Designing a nanobody against a Pseudomonas DUF1652 domain-containing protein

Target sequence: MFLSALELRNIIESSFLPRRCQCTLSPDMSMTVKVYADGETDQLDLVKTGIDAHQLNGCREINELIAVLRTDLQKHYTEPGHNQGLRKAF

Starting nanobody sequence: QVQLVESGGGLVQPGGSLRLSCAASGFTFSDNDMSWVRQAPGEGFEWVSSIFTNGMKLDGDSAKGRFTTSRDDAKNTLYLQMSNLQPEDTGVYYCATIQRYSDDRRKVSWGQGTQVTVSS

A model of the two together, with the target as the first chain:
Amino acid sequence: MFLSALELRNIIESSFLPRRCQCTLSPDMSMTVKVYADGETDQLDLVKTGIDAHQLNGCREINELIAVLRTDLQKHYTEPGHNQGLRKAF
Amino acid sequence: QVQLVESGGGLVQPGGSLRLSCAASGFTFSDNDMSWVRQAPGEGFEWVSSIFTNGMKLDGDSAKGRFTTSRDDAKNTLYLQMSNLQPEDTGVYYCATIQRYSDDRRKVSWGQGTQVTVSS
């Protein structure tokens, strides 16, 4: 089953909640995922570009991507102490 | 305005079950993806699961095999059925949704949370 570009973007963004996440998908199916730092900041903890989205059509493929992105996010983590996160960021 | 109200939390013994509910209002529930997020005492937030308007569900590692997310669009209600609960599942459980105002602008809306405590 194909997912629409909007559906795929929404799925990726939701999987990083409560962190703000912006997922963009170019017409050639190249995906960029940005995950922002906790708090009221535009600081990015992860920027992953050049993701090939052609085969991201189901839960398994998407979960595998999310696992890779979470591992990359953890490697970026150099200053612990942001585990409190945004409890009421609205 | 968006309102999300969680309920159904409580004290349960290890191995027990709970069903959480999230009553939603102030937006078209059936047009919005819904998620569960939790926070253990003294820890950061953890994404638990999401259920999407196309029927797809996606579970985080902590939820796989034990928790089932569902929704009832007629009642504007999101559910989390939790089974085989362990002390590590103790925390405040929130439902959440992303309000997308444009391609570049998102706002995460949250409820107040419901406390789940798993202890012997």

The site is largely helical. One target helix presents Arg9, Asn10, Ile11, Glu13, Ser14 and Ser15, followed by a loop bearing Leu17 and Pro18. Nearby lie Gln22 on a strand and Cys59, Ile62 and Asn63 on another helix. The starting nanobody met this surface with CDR2, CDR3 and several framework residues. Its numbering here is sequential, not an antibody scheme.

All structures and binding effects described here were computed, and none was measured.

Round 1. D33N, L58D and I98F were applied to the starting design. Binder Asp33 had grazed target Asn10, Leu58 had rested on target Cys59 and Asn63, and Ile98 on target Glu13 and Leu17. The variant ranked worse and was dropped. The nanobody shifted, with Asp58 forming a salt bridge to target Arg70, Phe98 meeting target Asn10, Glu13 and Ser14, and Asn33 making only light contact. The new charge pair may not have repaid the lost hydrophobic packing, though no mutation was tested separately.

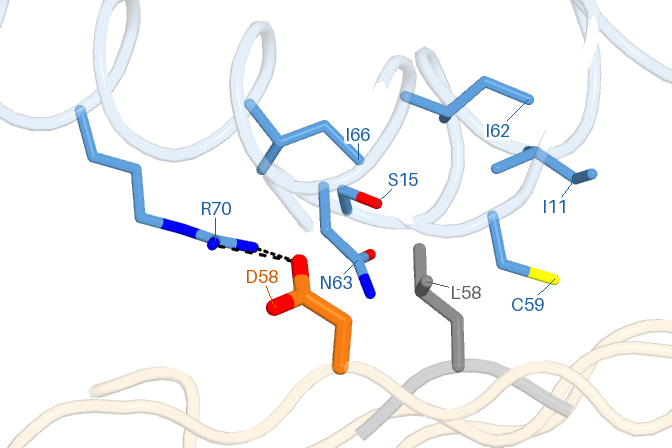
L58D near target Cys59, Asn63 and Arg70, with the old side chain gray, the new one orange and target residues blue. The close-ups each come from a single predicted structure, whose polar contacts are dashed; the text follows the consensus of the predictions, so the two can differ.

Round 2. N54Y and V108W placed aromatic rings where binder Asn54 had touched target Glu7 and Val108 had touched target Leu17. The pair was predicted to impair binding severely, and the starting design remained the best so far. No reliable binding pose emerged. Either ring might have been too bulky for its position.

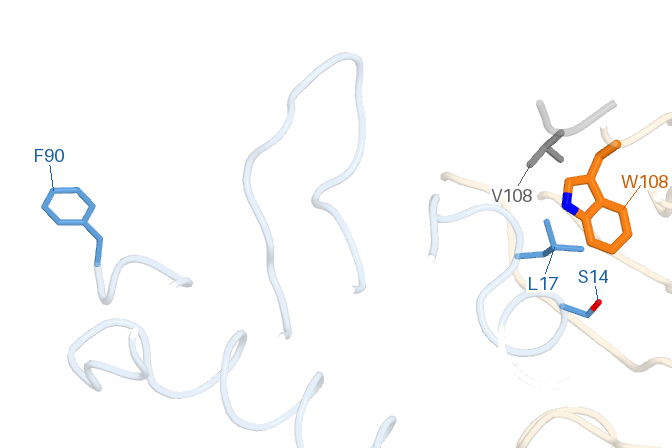
V108W with target Ser14, Leu17 and Phe90.

Round 3. R106L and V108T both altered CDR3. Binder Arg106 had made a salt bridge with target Glu13 while lying near the like-charged target Arg9, and Val108 had leaned on target Leu17. This variant outperformed the start in silico and became the best design so far. Leu106 still lay against target Glu13, Thr108 kept the Leu17 contact, and binder Asp103 gained a backbone hydrogen bond to target Arg9. Relief of charge repulsion may have outweighed the lost salt bridge, but the threonine could also have contributed.

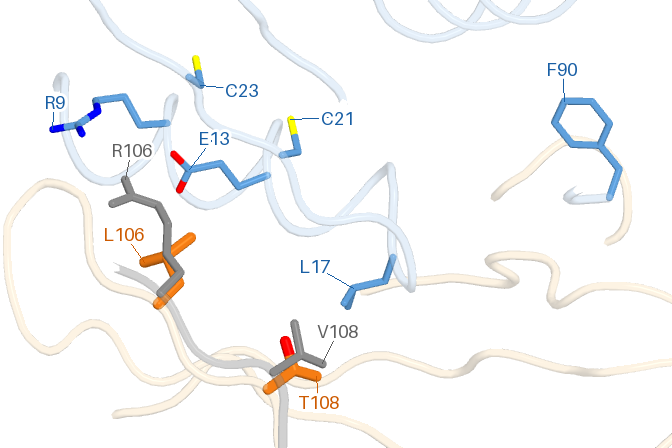
R106L and V108T with target Arg9, Glu13 and Leu17.

Round 4. F52H changed a CDR2 ring that had sat against target Ile11 and Ser14. It was predicted to improve binding and was carried forward. His52 contacted target Leu3, Glu7 and Ile11. Elsewhere, binder Asp33 gained a hydrogen bond to the backbone of target Ile11, and Trp47 reached target Ile66. A smaller, more polar ring probably suited this mix of acidic and hydrophobic neighbors and let the surrounding residues settle closer.

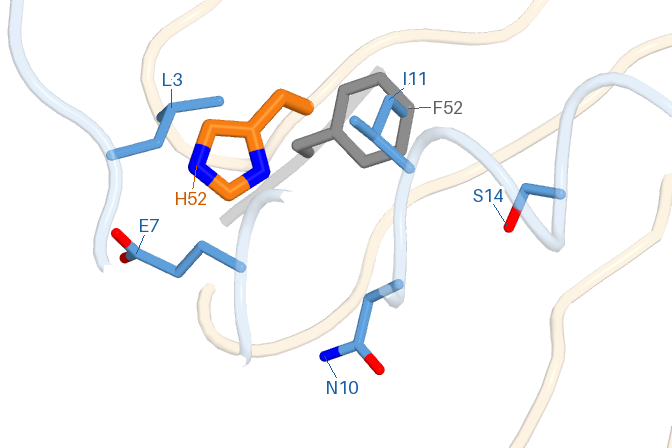
F52H among target Leu3, Glu7, Ile11 and Ser14.

Round 5. D59Q was paired with K107H. Binder Asp59 had made a backbone hydrogen bond with target Asn63, whereas Lys107 had no lasting contact with the target. The combination ranked worse than the best design so far and was set aside. Gln59 only brushed target Asn63, His107 found no steady partner, and binder Asp33 lost its hold on target Ile11. These losses might have mattered, but this round could not assign them to either mutation.

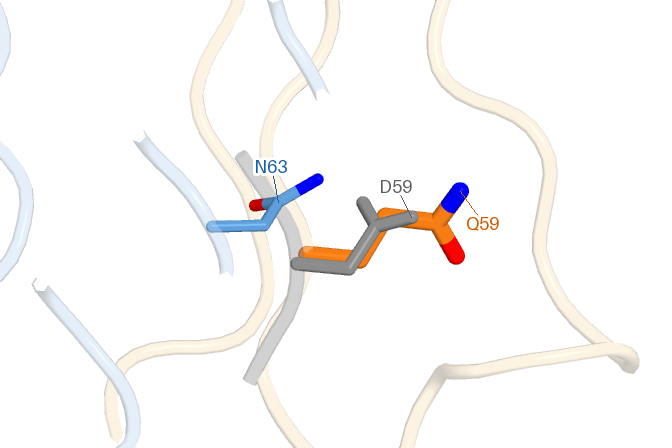
D59Q beside target Asn63.

Round 6. D33S shortened the CDR1 side chain that had touched target Ile11 and hydrogen-bonded to its backbone. The mutation was predicted to be harmless but no help, so it was not adopted. Ser33 lightly touched target Asn10 and Ser14, while binder Met56 gained contact with target Gly58. The hydrogen bond was apparently dispensable, perhaps because holding a charged aspartate at the interface cost about as much as the bond returned.

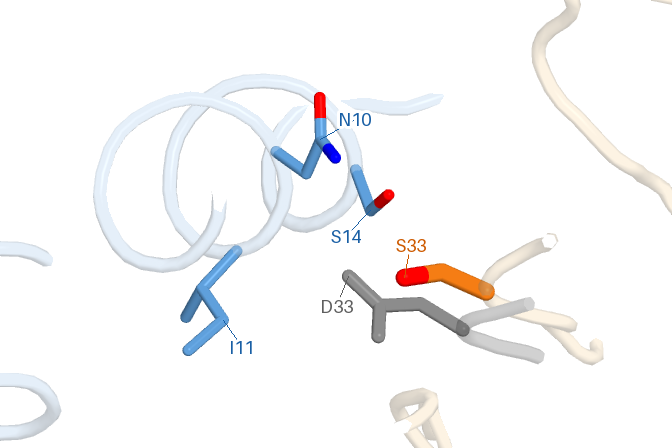
D33S with target Asn10, Ile11 and Ser14.

Round 7. S35I, S50A and I98Y all concerned binder residues facing target Ser14. Ser35 had skimmed it and target Leu17, Ser50 had hydrogen-bonded to its backbone, and Ile98 had pressed against both target residues. The trio underperformed badly in silico and was discarded. The complex could not be modelled with confidence. Removing a bonding hydroxyl while enlarging two neighbors plausibly spoiled a close fit against the helix.

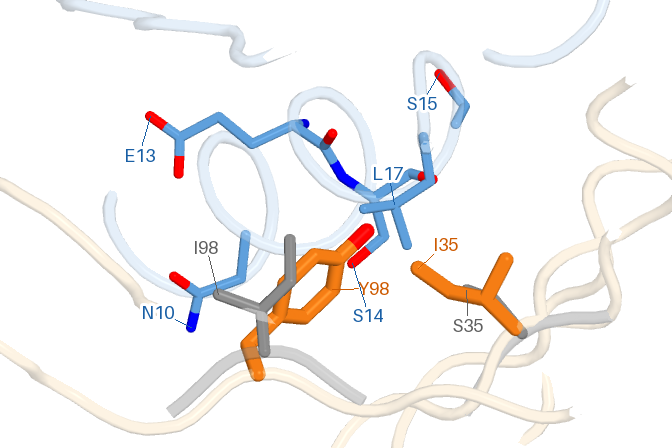
I98Y and S35I near target Glu13, Ser14 and Leu17, with the variant laid onto the earlier design's pose.

Round 8. D33L, S35E and L106A came next. Binder Asp33 had bonded to the backbone of target Ile11, Ser35 had lain at the edge of target Ser14 and Leu17, and Leu106 had covered target Glu13. The variant ranked far worse and was not kept. With no dependable pose, the cause remained uncertain. Glutamate may have buried a charge in a tight space, and alanine offers much less packing surface than leucine.

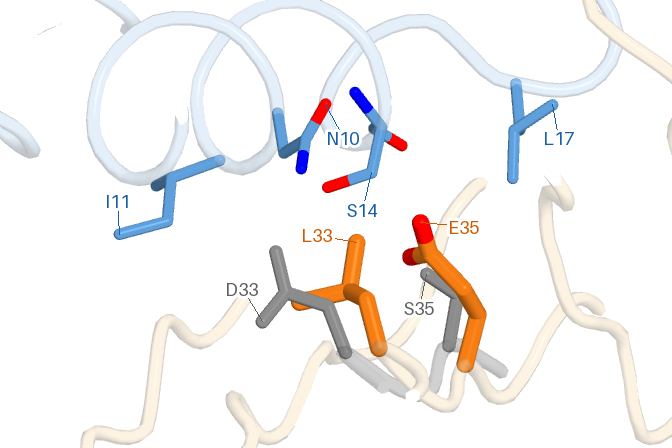
D33L and S35E with target Asn10, Ile11, Ser14 and Leu17.

Round 9. K107H was tested alone, replacing a binder lysine that had no stable target contact. It was predicted to be harmful, and Lys107 stayed. His107 did not engage the target either, yet contacts elsewhere vanished, including binder Trp47 with target Ile66 and Asp59 with target Asn63. The contacts offered no direct explanation, though an effect on CDR3 shape was possible. This mutation could have accounted for the setback in round 5.

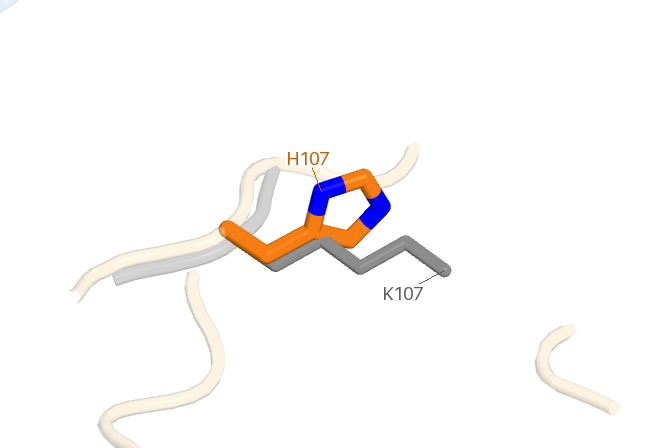
K107H, with no target residue close enough to be drawn.

Round 10. T108P put proline where binder Thr108 had rested against target Leu17. A large loss of binding was predicted, so threonine was retained. Pro108 made only glancing contact with that leucine. Proline restricts the backbone and lacks an amide hydrogen, so it may also have distorted the end of CDR3.

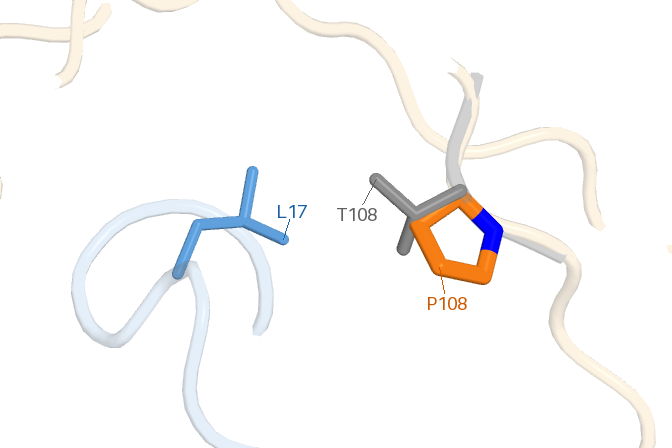
T108P beside target Leu17.

Round 11. D104Y replaced a binder aspartate that had only just reached target Gln22. The variant underperformed the best design so far in silico and was dropped. Tyr104 made fuller contact with target Gln22, and binder Glu43 gained a salt bridge to target Arg87, so the added contacts did not explain the result. Possibly the negative charge was more useful than a ring in the vicinity of target Arg9.

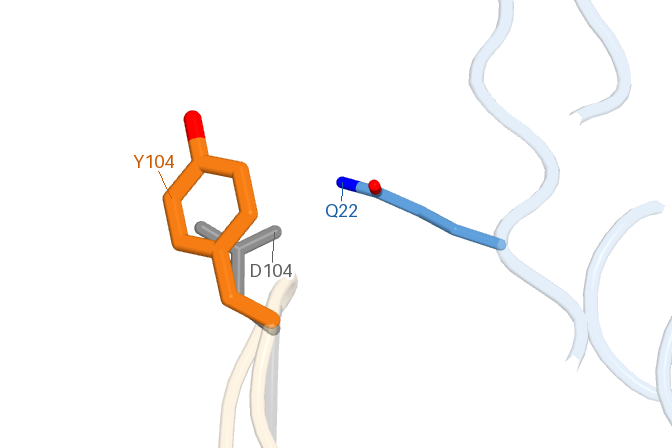
D104Y beside target Gln22.

Round 12. D33E, R100V and D104G were combined. Binder Asp33 had contacted target Ile11, and Asp104 had grazed target Gln22. Arg100, although close to target Arg9, had touched target Leu6, hydrogen-bonded to Asn10 and formed a salt bridge with Glu13. The set was predicted to be very harmful and was rejected. No trustworthy pose was found. Valine can make neither of the arginine's polar bonds, which made it a reasonable but unproven suspect.

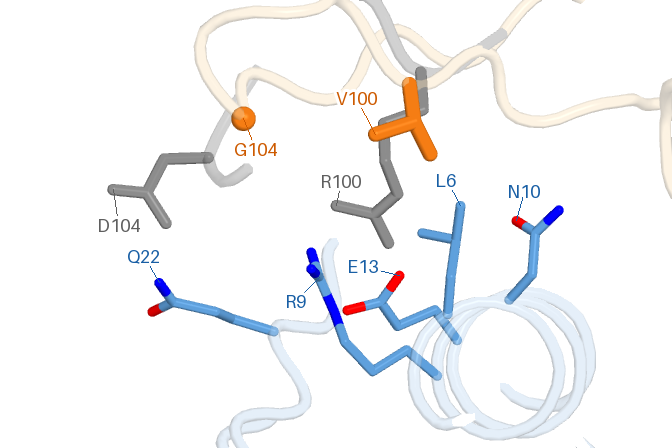
R100V and D104G with target Leu6, Arg9, Asn10, Glu13 and Gln22.

Round 13. H52F restored the original ring and came with R100P and L106F. Binder His52 had met target Leu3, Glu7 and Ile11, Arg100 had bonded to target Asn10 and Glu13, and Leu106 had lain on that same glutamate. This design ranked far worse and went no further. Its placement on the target was unresolved. Besides undoing the gain of round 4, it removed the arginine's bonding groups and probably constrained CDR3.

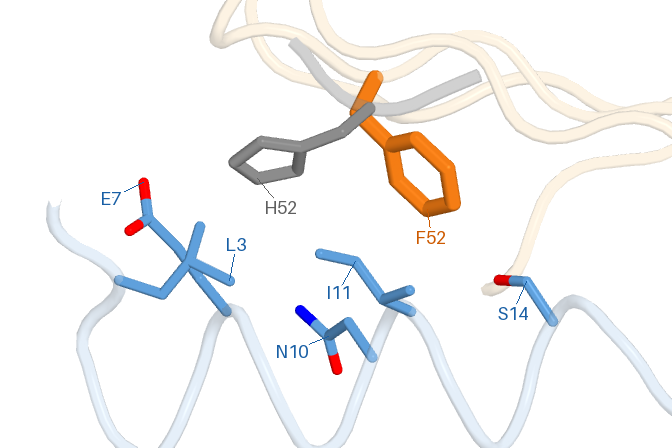
H52F among target Leu3, Glu7, Ile11 and Ser14.

Round 14. T108I exchanged a hydroxyl for a larger hydrocarbon group on the binder residue touching target Leu17. It was predicted to impair binding, and Thr108 again stayed. Ile108 preserved the Leu17 contact and binder Ile98 regained target Glu13, but Asp33 lost its hydrogen bond to target Ile11. Round 6 had shown that bond to be expendable in the model, leaving the result poorly explained. The position may simply prefer a small, partly polar side chain.

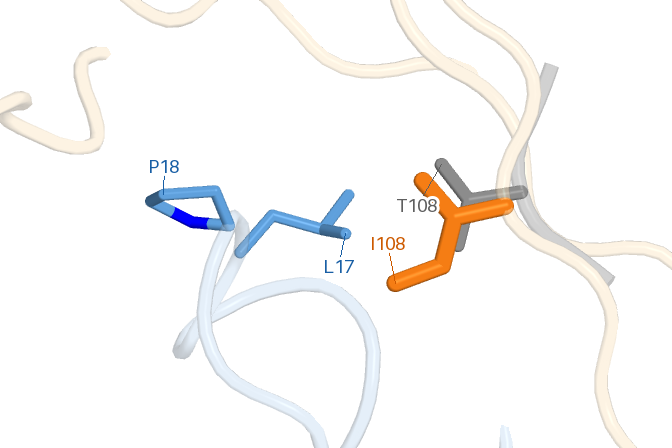
T108I with target Leu17 and Pro18.

Round 15. N54D and L58R introduced charges into CDR2. Binder Asn54 had touched target Met1, and Leu58 had nestled against target Ile11, Ile62 and Asn63. The pair underperformed by a wide margin in silico and was abandoned. The model could not settle on a binding arrangement. As with aspartate in round 1, a charge at position 58 may have suited this largely hydrophobic patch poorly, although other mutations accompanied it both times.

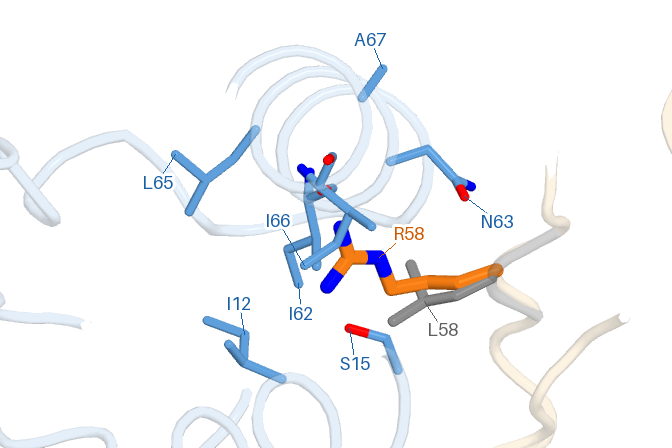
L58R near target Ile62, Asn63 and Ile66, with the variant laid onto the earlier design's pose.

Round 16. D59T, A96Y and R100H were made together. Binder Asp59 had shared a backbone hydrogen bond with target Asn63, Ala96 had brushed target Leu17, and Arg100 had bonded to target Asn10 and Glu13. Predicted binding was greatly impaired, and the best design so far stood. The pose was too uncertain to interpret. Tyrosine might have crowded target Leu17, while histidine, shorter and usually neutral, would be a weak substitute in the salt bridge.

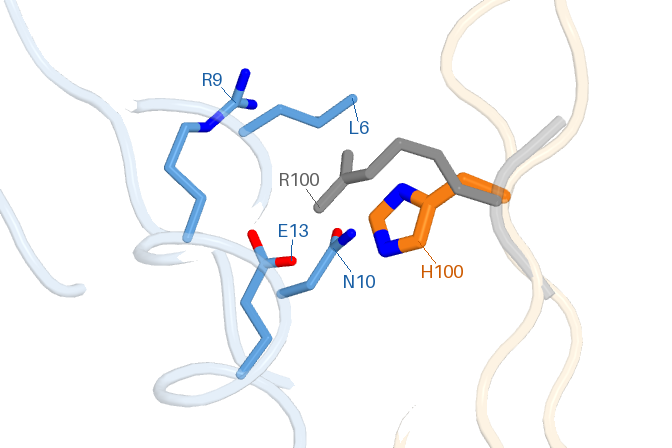
R100H near target Leu6, Arg9, Asn10 and Glu13, with the variant laid onto the earlier design's pose.

Round 17. D33S, D59Q and R105S each removed a charge. Binder Asp33 and Asp59 had been hydrogen-bonded to target Ile11 and Asn63, respectively, while Arg105 had no persistent partner on the target. The combination was predicted to be helpful and was adopted. Ser33 skimmed target Asn10 and Ser14, and neither Gln59 nor Ser105 made steady contact. Binder Asp104, however, gained a salt bridge to target Arg9 and a backbone hydrogen bond to Gln22. Removing the neighboring arginine may have freed it to do so, but only D33S had been tested alone, with a neutral result, so the credit could not be assigned.

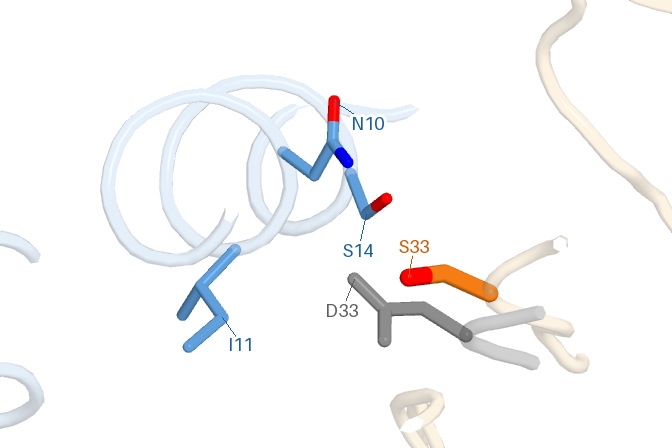
D33S with target Asn10, Ile11 and Ser14.

The round 17 design was the best overall. Carrying D33S, F52H, D59Q, R105S, R106L and V108T, it ranked far better than the start and had a confidently predicted interface.

Final nanobody sequence: QVQLVESGGGLVQPGGSLRLSCAASGFTFSDNSMSWVRQAPGEGFEWVSSIHTNGMKLQGDSAKGRFTTSRDDAKNTLYLQMSNLQPEDTGVYYCATIQRYSDDSLKTSWGQGTQVTVSS

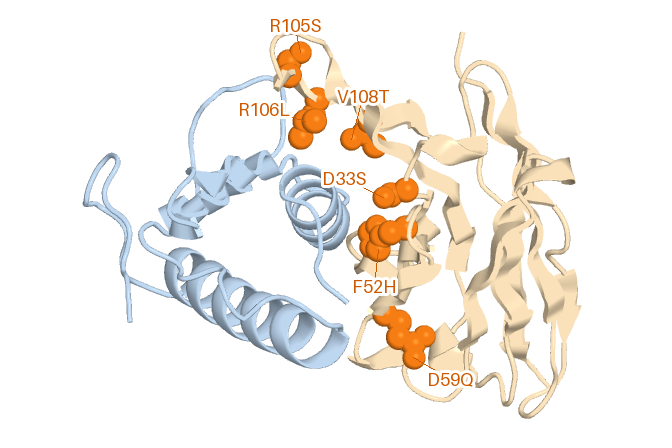
The whole final complex, with the target pale blue, the binder pale orange and side chains that differ from the start shown as orange spheres.

The predictions favor a binder that covers two hydrophobic patches and matches the charges between them. At target Leu17 and Pro18, the binder used Phe45, Trp47, Ile98 and Trp110, along with a small threonine at position 108. Around target Leu3, Ile11 and Ile62, it used nonpolar Met56 and Leu58, with histidine preferred to phenylalanine at position 52. Between the patches, the predictions favor binder Arg100 bonding to target Asn10 and Glu13, acidic Asp104 facing target Arg9 and Gln22, and uncharged Leu106 lying over target Glu13.

The clearest changes to avoid, each tested alone, were proline or isoleucine at binder position 108, tyrosine at 104 and histidine at 107. Replacing Arg100, putting a charge at 58 or adding bulk at 35, 96 or 98 also accompanied poorer predicted binding, but always alongside other mutations, so those warnings are less certain.